# Varying a minibinder against a Csy4 family protein

The target is a CRISPR-associated protein of the Csy4 family.

Target sequence: MDQYIDIRILPDPEFTSTILMGALYGKLHRALVKLQSDDIGISFPEHQRRPKSLGGVLRLHGSAAALDHLMSQDCLAGMRDHIQMTGLAPVPGNAKHRVVRRRQFKTNAERLRRRRARRHEETLEQARERIPDTVERKVDLPYVTLRSQSTGQDFCLFIEHGDLQAHPVTGRFSRYGLSPTATIPWF

Starting binder sequence: PTARQRRAYDRIFDRLARIAGLDRRQRASMRRFLDAQARRNPAGLSNRQVIDVLRRFLRILFGKDVPQ

Modelled complex:
Amino acid sequence: MDQYIDIRILPDPEFTSTILMGALYGKLHRALVKLQSDDIGISFPEHQRRPKSLGGVLRLHGSAAALDHLMSQDCLAGMRDHIQMTGLAPVPGNAKHRVVRRRQFKTNAERLRRRRARRHEETLEQARERIPDTVERKVDLPYVTLRSQSTGQDFCLFIEHGDLQAHPVTGRFSRYGLSPTATIPWF
Amino acid sequence: PTARQRRAYDRIFDRLARIAGLDRRQRASMRRFLDAQARRNPAGLSNRQVIDVLRRFLRILFGKDVPQ
């Protein structure tokens, strides 16, 4: 992970930055699937928690060869007028490191209902009357909405930037450019 | 926008959705987008403006190139 490319979403009067970031991410994901990539990471240098947002920049992390190979796919041709890309650039020597991971949120309400039903020897329907849906936590992470190619259904990809660490952890990245354990450089 | 403009929006929407072969969820997504454009432009959009913005939507979001 010694190189990076920044992709900045440009302002547009008809298309919000949230829409354009989702489209950008979706195009990159499809390219990573085609390449069967496991060596390209993605981070969001301008992410924030309040108000929750990924920001306007998507950063690609990898080797020069891996990033050149990805960019050779011409995967962004349909939206080049909505983005500004840097060229390939070296990661600074003083970079810190963090994991950027997908978070999936299972509703605690159904878990609580199952536990209550077992504990009190009652039906799930009876447990639902005692544990309403209003106990579910609101998701407090930024996300993109993507479309599943296999089902055609939209889903939310929730993204968490982990704590800063002094040393990198090597590993594999998913076709979303995310990893539960491998770090990207943070600078 | 006027009632006449809204009927024009609906005709353009239906034509582009049919040509692009949009499924039910894609149509709902494009409908929400068009509704937002109409709210942001109370004086209304011309037919060419609606065609252009929906063609861009199809290209950017669904990778579909629809002829004019």

Every structure and outcome here is a computed prediction, and none has been measured in a lab.

## The helices facing target Glu14 and Phe15

The first mutant carries Gln37Arg, in the binder's second helix. In the starting design, which serves as the baseline, Gln37 rests against target Glu14 and hydrogen bonds to its backbone. The modelled interface deteriorates, and the mutation is dropped. No reliable bound arrangement emerges. Arginine might seem a natural partner for glutamate, but a bond to the backbone probably depends more on side-chain length and geometry than on charge.

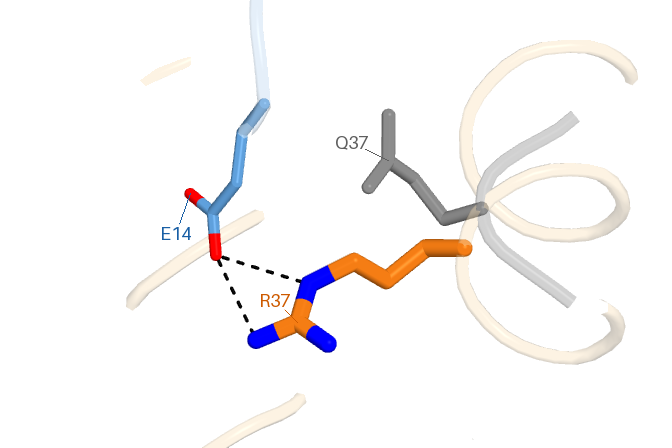
Gln37Arg beside target Glu14, with the old side chain in gray, the new one in orange and target residues in blue. These views use one predicted model apiece and draw its polar contacts as dashes; the text goes by what most predictions agree on, which may be fewer bonds.

Arg56Leu, in the third helix, replaces an arginine that forms salt bridges with target Asp12 and Glu14 and leans on target Phe15. This mutant comes out behind in the prediction and is set aside. Its placement on the target is uncertain. Leucine could still offer a nonpolar surface to the ring, so the missing charge pairing is the likelier cost.

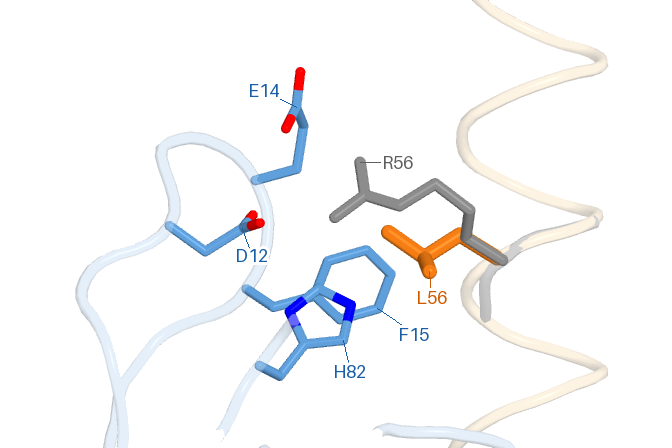
Arg56Leu laid onto the baseline pose, with target Asp12, Glu14, Phe15 and His82.

Phe33Tyr adds a hydroxyl to a second-helix ring that lies against target Glu14 and Phe15. The result is a poorer predicted binder, so Phe33 stays. The mutant has no well-defined docking position. One plausible reason is that the hydroxyl needs both room and a hydrogen-bond partner, which a closely packed spot may not supply.

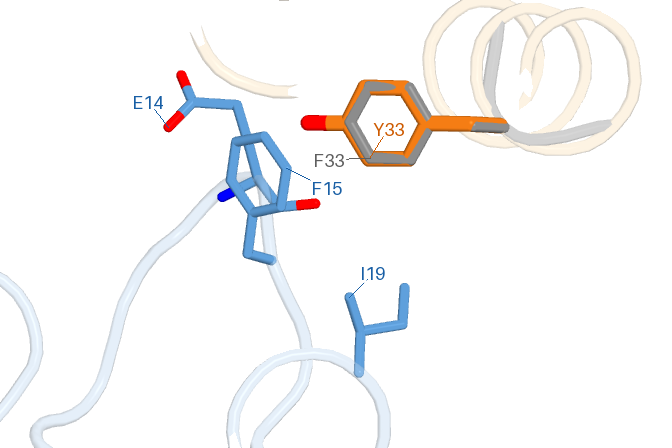
Phe33Tyr superimposed on the baseline pose, near target Glu14, Phe15 and Ile19.

Farther along the second helix, Arg40Ile changes a residue that hydrogen bonds to the backbone of target Pro13. It scores below the baseline and is not kept. The complex can no longer be modelled with confidence. Isoleucine is short and has no side-chain donor, so it presumably cannot replace arginine's long reach to a backbone carbonyl.

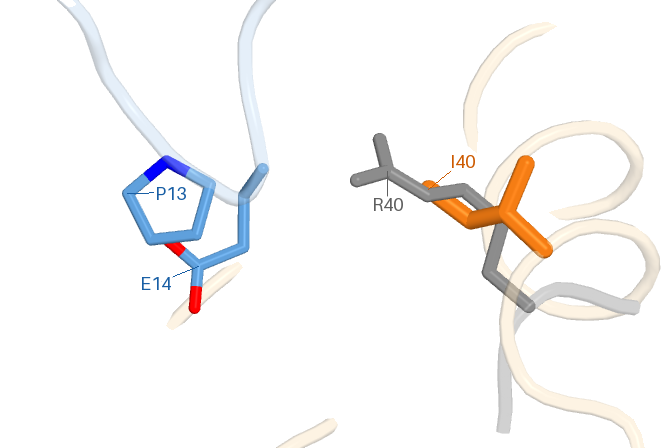
Arg40Ile with target Pro13 and Glu14.

Leu61Tyr puts an aromatic ring on the third helix, where leucine touches Ile19 in a target helix. The modelled interface deteriorates, and leucine is retained. With no dependable structure for the mutant, the reason is an inference: tyrosine may be too long, rigid or polar for the space between these helices.

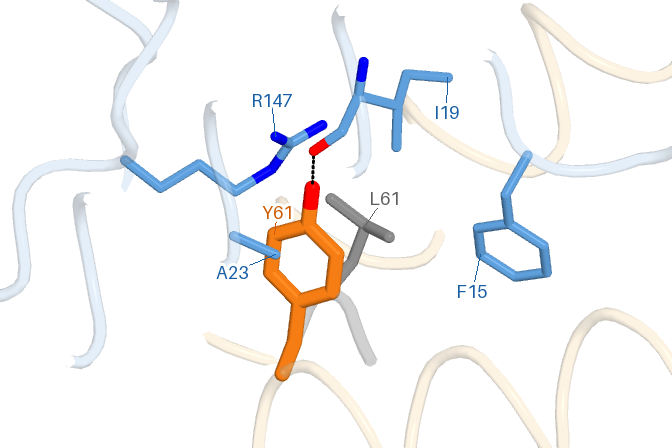
Leu61Tyr among target Phe15, Ile19, Ala23 and Arg147.

Phe33Asn exchanges the binder ring that contacts target Glu14 and Phe15 for a small polar amide. The mutant falls behind in the prediction and is discarded. It finds no clear seat on the target. Taken with the tyrosine result, this suggests that position 33 suits a sizeable, wholly nonpolar side chain.

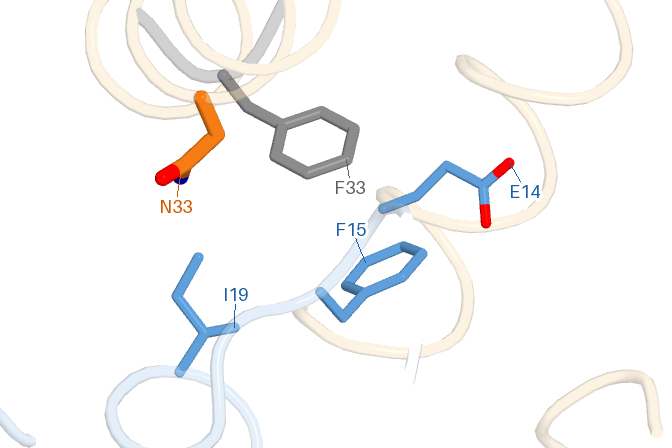
Phe33Asn laid onto the baseline pose, with target Glu14, Phe15 and Ile19.

Val53Glu introduces an acid on the third helix, where valine nestles against target Glu14 and Phe15. It is a poorer predicted binder, leaving the baseline unchanged. How it would dock is unresolved. A longer, negatively charged side chain would probably repel target Glu14 while giving the neighbouring ring less compact packing.

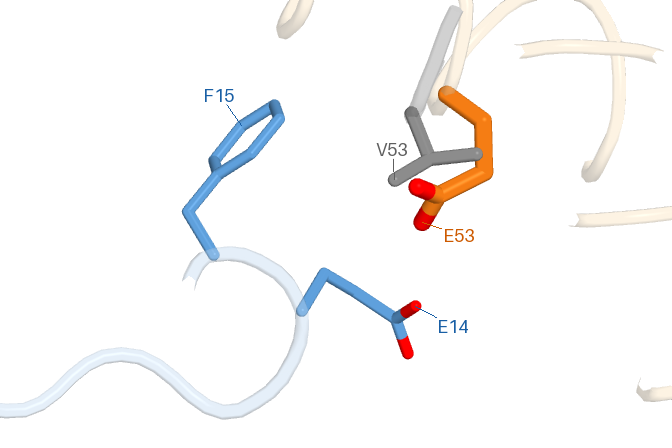
Val53Glu next to target Glu14 and Phe15.

One helical turn away, Phe57Ile swaps a ring that touches target Phe15 for a branched aliphatic group. The mutant scores below the baseline, and Phe57 remains. No trustworthy contacts can be read from the model. Hydrophobicity alone seems insufficient here, perhaps because isoleucine lacks the reach and flat face of an aromatic ring.

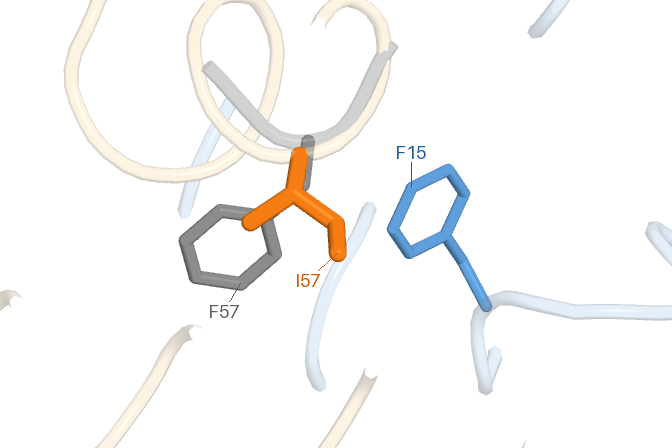
Phe57Ile beside target Phe15.

## Near the target's basic side chains

Gln26Tyr alters a second-helix residue that lies along Arg147, on a target strand. The modelled interface deteriorates, so glutamine is kept. The binder's position becomes uncertain. Tyrosine can stack against arginine in principle, and the contacts do not explain why it fares worse here.

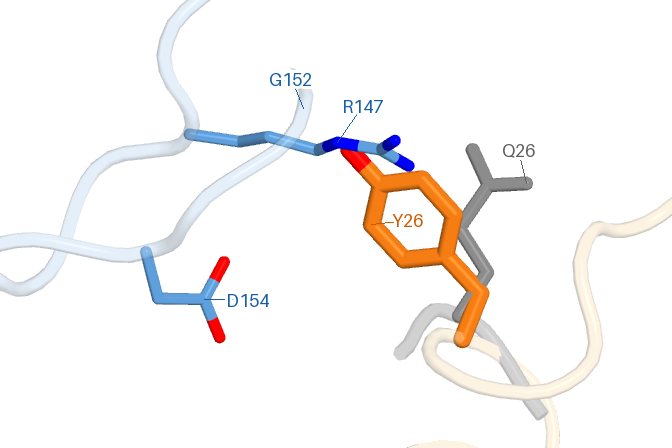
Gln26Tyr superimposed on the baseline pose, with target Arg147, Gly152 and Asp154.

Gly63Asp adds an acidic side chain to the loop after the binder's third helix, where glycine makes no consistent contact with the target. This mutant comes out far ahead in the prediction and becomes the baseline. Asp63 forms salt bridges with Lys27 and Arg30, which sit about a turn apart on a target helix.

Contacts also appear elsewhere. Binder Arg25 touches target Gly152, binder Arg32 pairs with target Asp154, and the backbone of binder Arg59 hydrogen bonds to target Lys27. Matching the basic patch with a carboxylate likely anchors the loop and helps the whole binder settle.

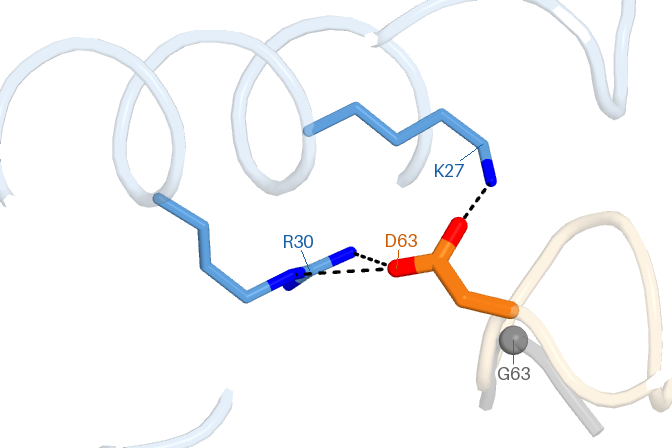
Gly63Asp with target Lys27 and Arg30.

With Asp63 in place, Arg59Thr shortens a residue late in the third helix. Besides its main-chain bond to target Lys27, Arg59 rests on target Gly78 and hydrogen bonds to that residue's backbone. The mutant is a much poorer predicted binder and is dropped. It has no convincing bound arrangement. Threonine probably cannot span the gap to the target loop, and its branched shape is also less favorable in a helix.

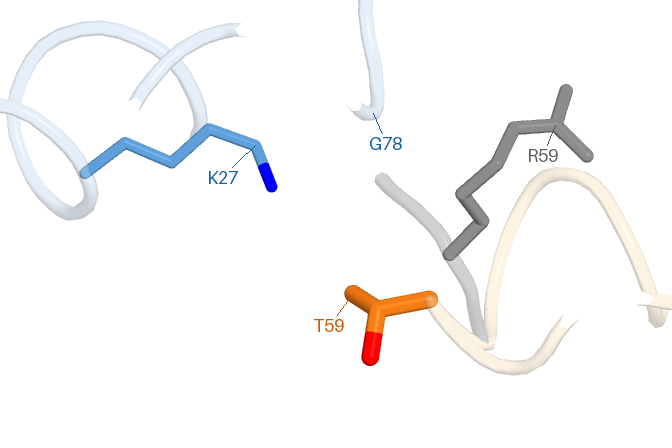
Arg59Thr laid onto the baseline pose, near target Lys27 and Gly78.

Asp63Gln substitutes a neutral amide for the binder carboxylate that pairs with target Lys27 and Arg30. The modelled interface deteriorates sharply, and Asp63 stays. The prediction no longer settles on a reliable complex. Glutamine can hydrogen bond but cannot form salt bridges, which points to negative charge as the useful feature, although its extra length may matter too.

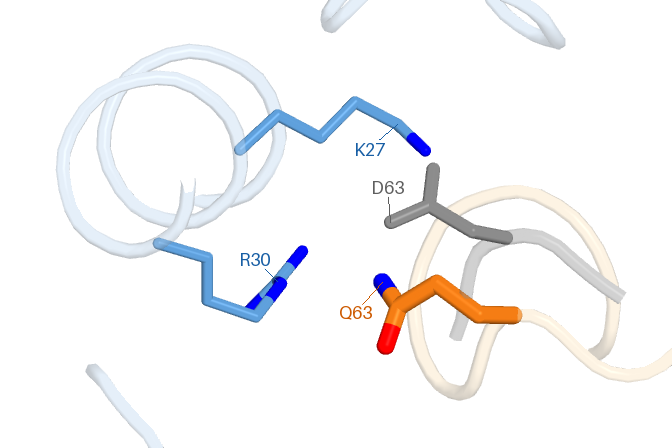
Asp63Gln beside target Lys27 and Arg30.

## Around the target loops at Glu14 and Gly78

Arg40Val replaces a binder arginine that, in the current baseline, hydrogen bonds to the backbone of target Pro13 and Glu14. It scores far below the baseline and is rejected. Val40 makes no lasting contact, the binder shifts, and the salt bridge between binder Arg32 and target Asp154 disappears. As with isoleucine, a short nonpolar side chain seems to release a tether that helps position the second helix.

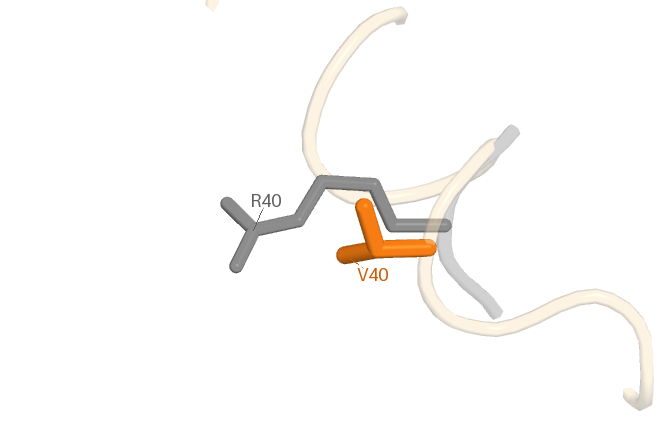
Arg40Val with the baseline binder laid onto the mutant's pose, where no target residue is near enough to be drawn.

Val53Tyr puts a large ring in place of the small binder side chain that meets target Glu14 and Phe15. The mutant lands far behind in the prediction, so valine is retained. The model cannot place it with any certainty. Glutamate and tyrosine are both larger and more polar than valine, so their outcomes suggest a tight space suited to a compact hydrophobic group.

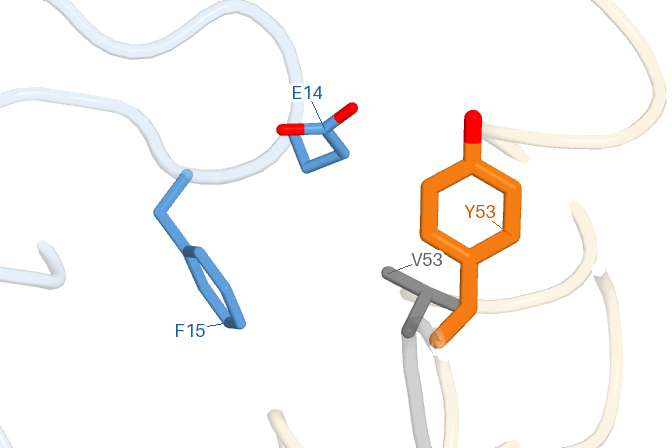
Val53Tyr with target Glu14 and Phe15.

Gln49His changes a third-helix residue that has no regular partner on the target. The modelled interface improves, and His49 joins Asp63 in the baseline. The histidine hydrogen bonds to target Glu14. Its ring is less flexible than glutamine's side chain and may hold a donor more steadily toward that residue, extending a contact area the binder already uses.

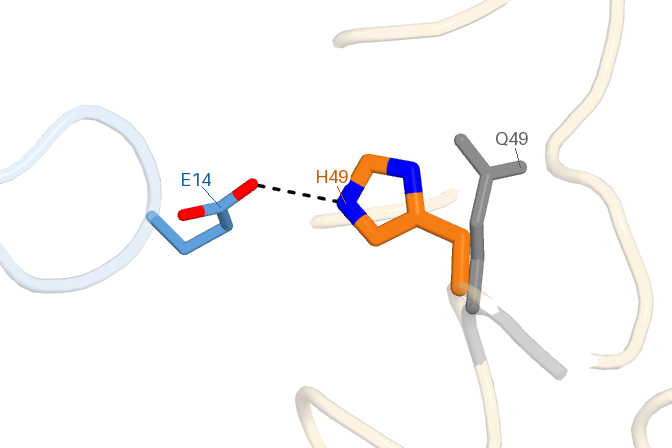
Gln49His beside target Glu14.

Arg59Leu places a helix-friendly hydrophobic residue at binder position 59. In this baseline, the arginine keeps its contacts with target Lys27 and Gly78 and also forms a salt bridge with target Asp81. The mutant is a far poorer predicted binder and is not carried forward. It docks differently, with Leu59 against target Thr145, Leu146, Arg147 and Asp154.

These contacts belong to another arrangement, so they are not additions to the existing interface. Since leucine and threonine both fare badly, helix preference alone is an unlikely explanation. Arginine's reach and charged, hydrogen-bonding tip probably matter more.

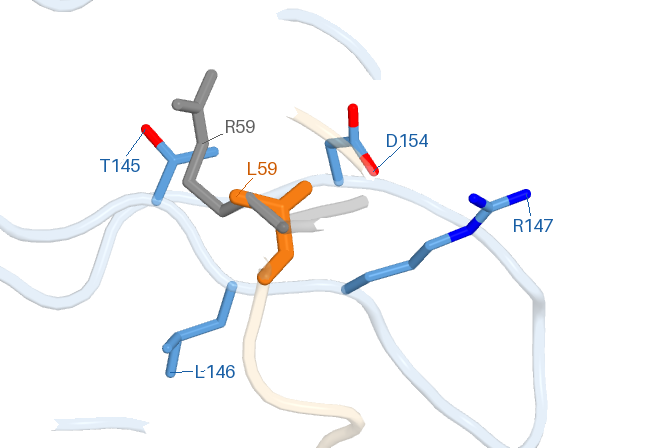
Arg59Leu with the baseline binder laid onto the mutant's pose, showing target Thr145, Leu146, Arg147 and Asp154.

Gln37Tyr replaces the binder amide that touches target Glu14 and bonds to its backbone. It comes out behind in the prediction, and Gln37 remains. Tyr37 still lies against Glu14, but the backbone hydrogen bond is gone. A new bond from binder Arg56 to target His82 apparently does not compensate. Both arginine and tyrosine are longer than glutamine, which supports the idea that this position needs a precisely placed polar group.

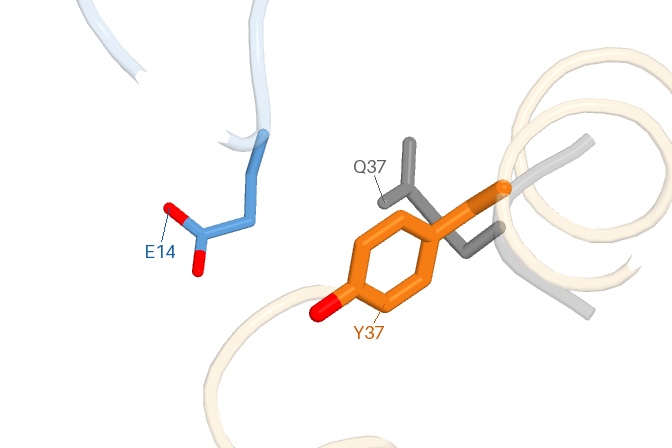
Gln37Tyr next to target Glu14.

## The target strand at Gly152 and Gln153

Arg25Phe sits near the start of the binder's second helix, where arginine hydrogen bonds to the backbone of target Thr151 and lies across target Gly152 and Gln153. The mutant scores above the baseline and is adopted. Phe25 gives up the hydrogen bond but keeps the packing on the strand. Glycine leaves the target's backbone exposed, and a flat ring may cover that surface better than a flexible, charged chain does.

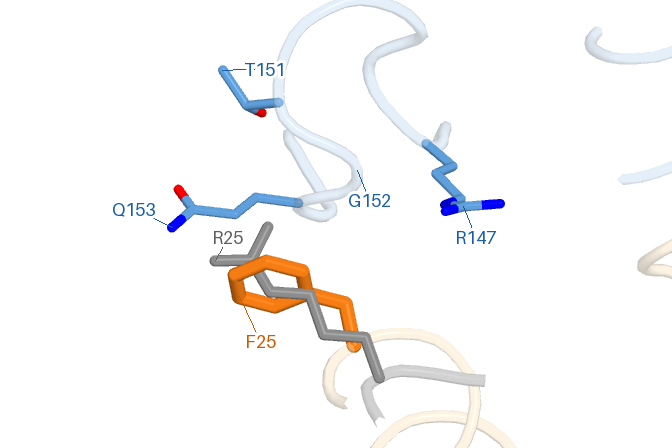
Arg25Phe with target Arg147, Thr151, Gly152 and Gln153.

## The interface as a whole

The best design overall is Arg25Phe+Gln49His+Gly63Asp. It is a far better predicted binder than the starting design, and its interface is modelled with confidence.

Final binder sequence: PTARQRRAYDRIFDRLARIAGLDRFQRASMRRFLDAQARRNPAGLSNRHVIDVLRRFLRILFDKDVPQ

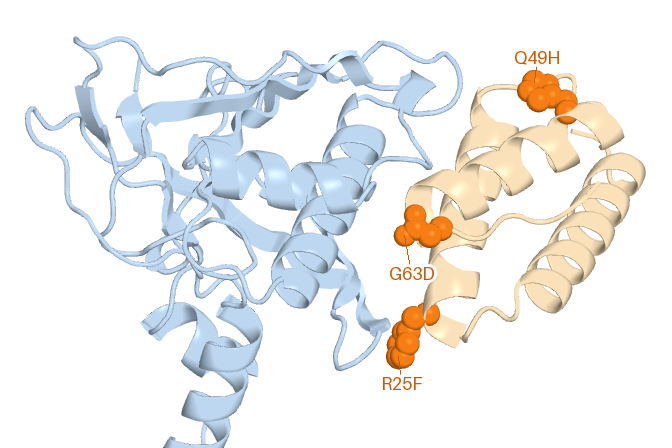
The whole final complex, with the target in pale blue, the binder in pale orange and the side chains that differ from the start as orange spheres.

The predictions favor a closely fitted nonpolar cluster around target Phe15, made of binder Phe33, Val53, Phe57 and Ile60. Phenylalanine is preferred at 33 and 57 and compact valine at 53, while Ile60 is supported only by its contacts. Next to them, binder Leu61 meets target Ala23 in the final model and is preferred to tyrosine.

Around that cluster, the predictions favor polar side chains of matching charge and length. At the target's acidic loop, binder Arg56 pairs with target Asp12 and Glu14, binder His49 hydrogen bonds to Glu14, and binder Gln37 and Arg40 hold the loop's backbone. Binder Arg59 reaches target Gly78 and Asp81. An aspartate at binder position 63, facing target Lys27 and Arg30, gives the largest predicted gain. On the strand side, a phenyl ring at binder position 25 is favored over arginine, and glutamine at 26 over tyrosine. Binder Asp23 and Arg32 pair with target Arg147 and Asp154 respectively, though no mutant tests them.

The predictions disfavor trading binder Arg40, Arg56 or Arg59 for shorter uncharged residues, neutralizing position 63, lengthening position 37, or bringing extra bulk and polarity into the nonpolar cluster. They favor keeping that center intact and making changes at its edges, where a side chain can meet an unpaired charge, add a hydrogen bond or cover exposed backbone.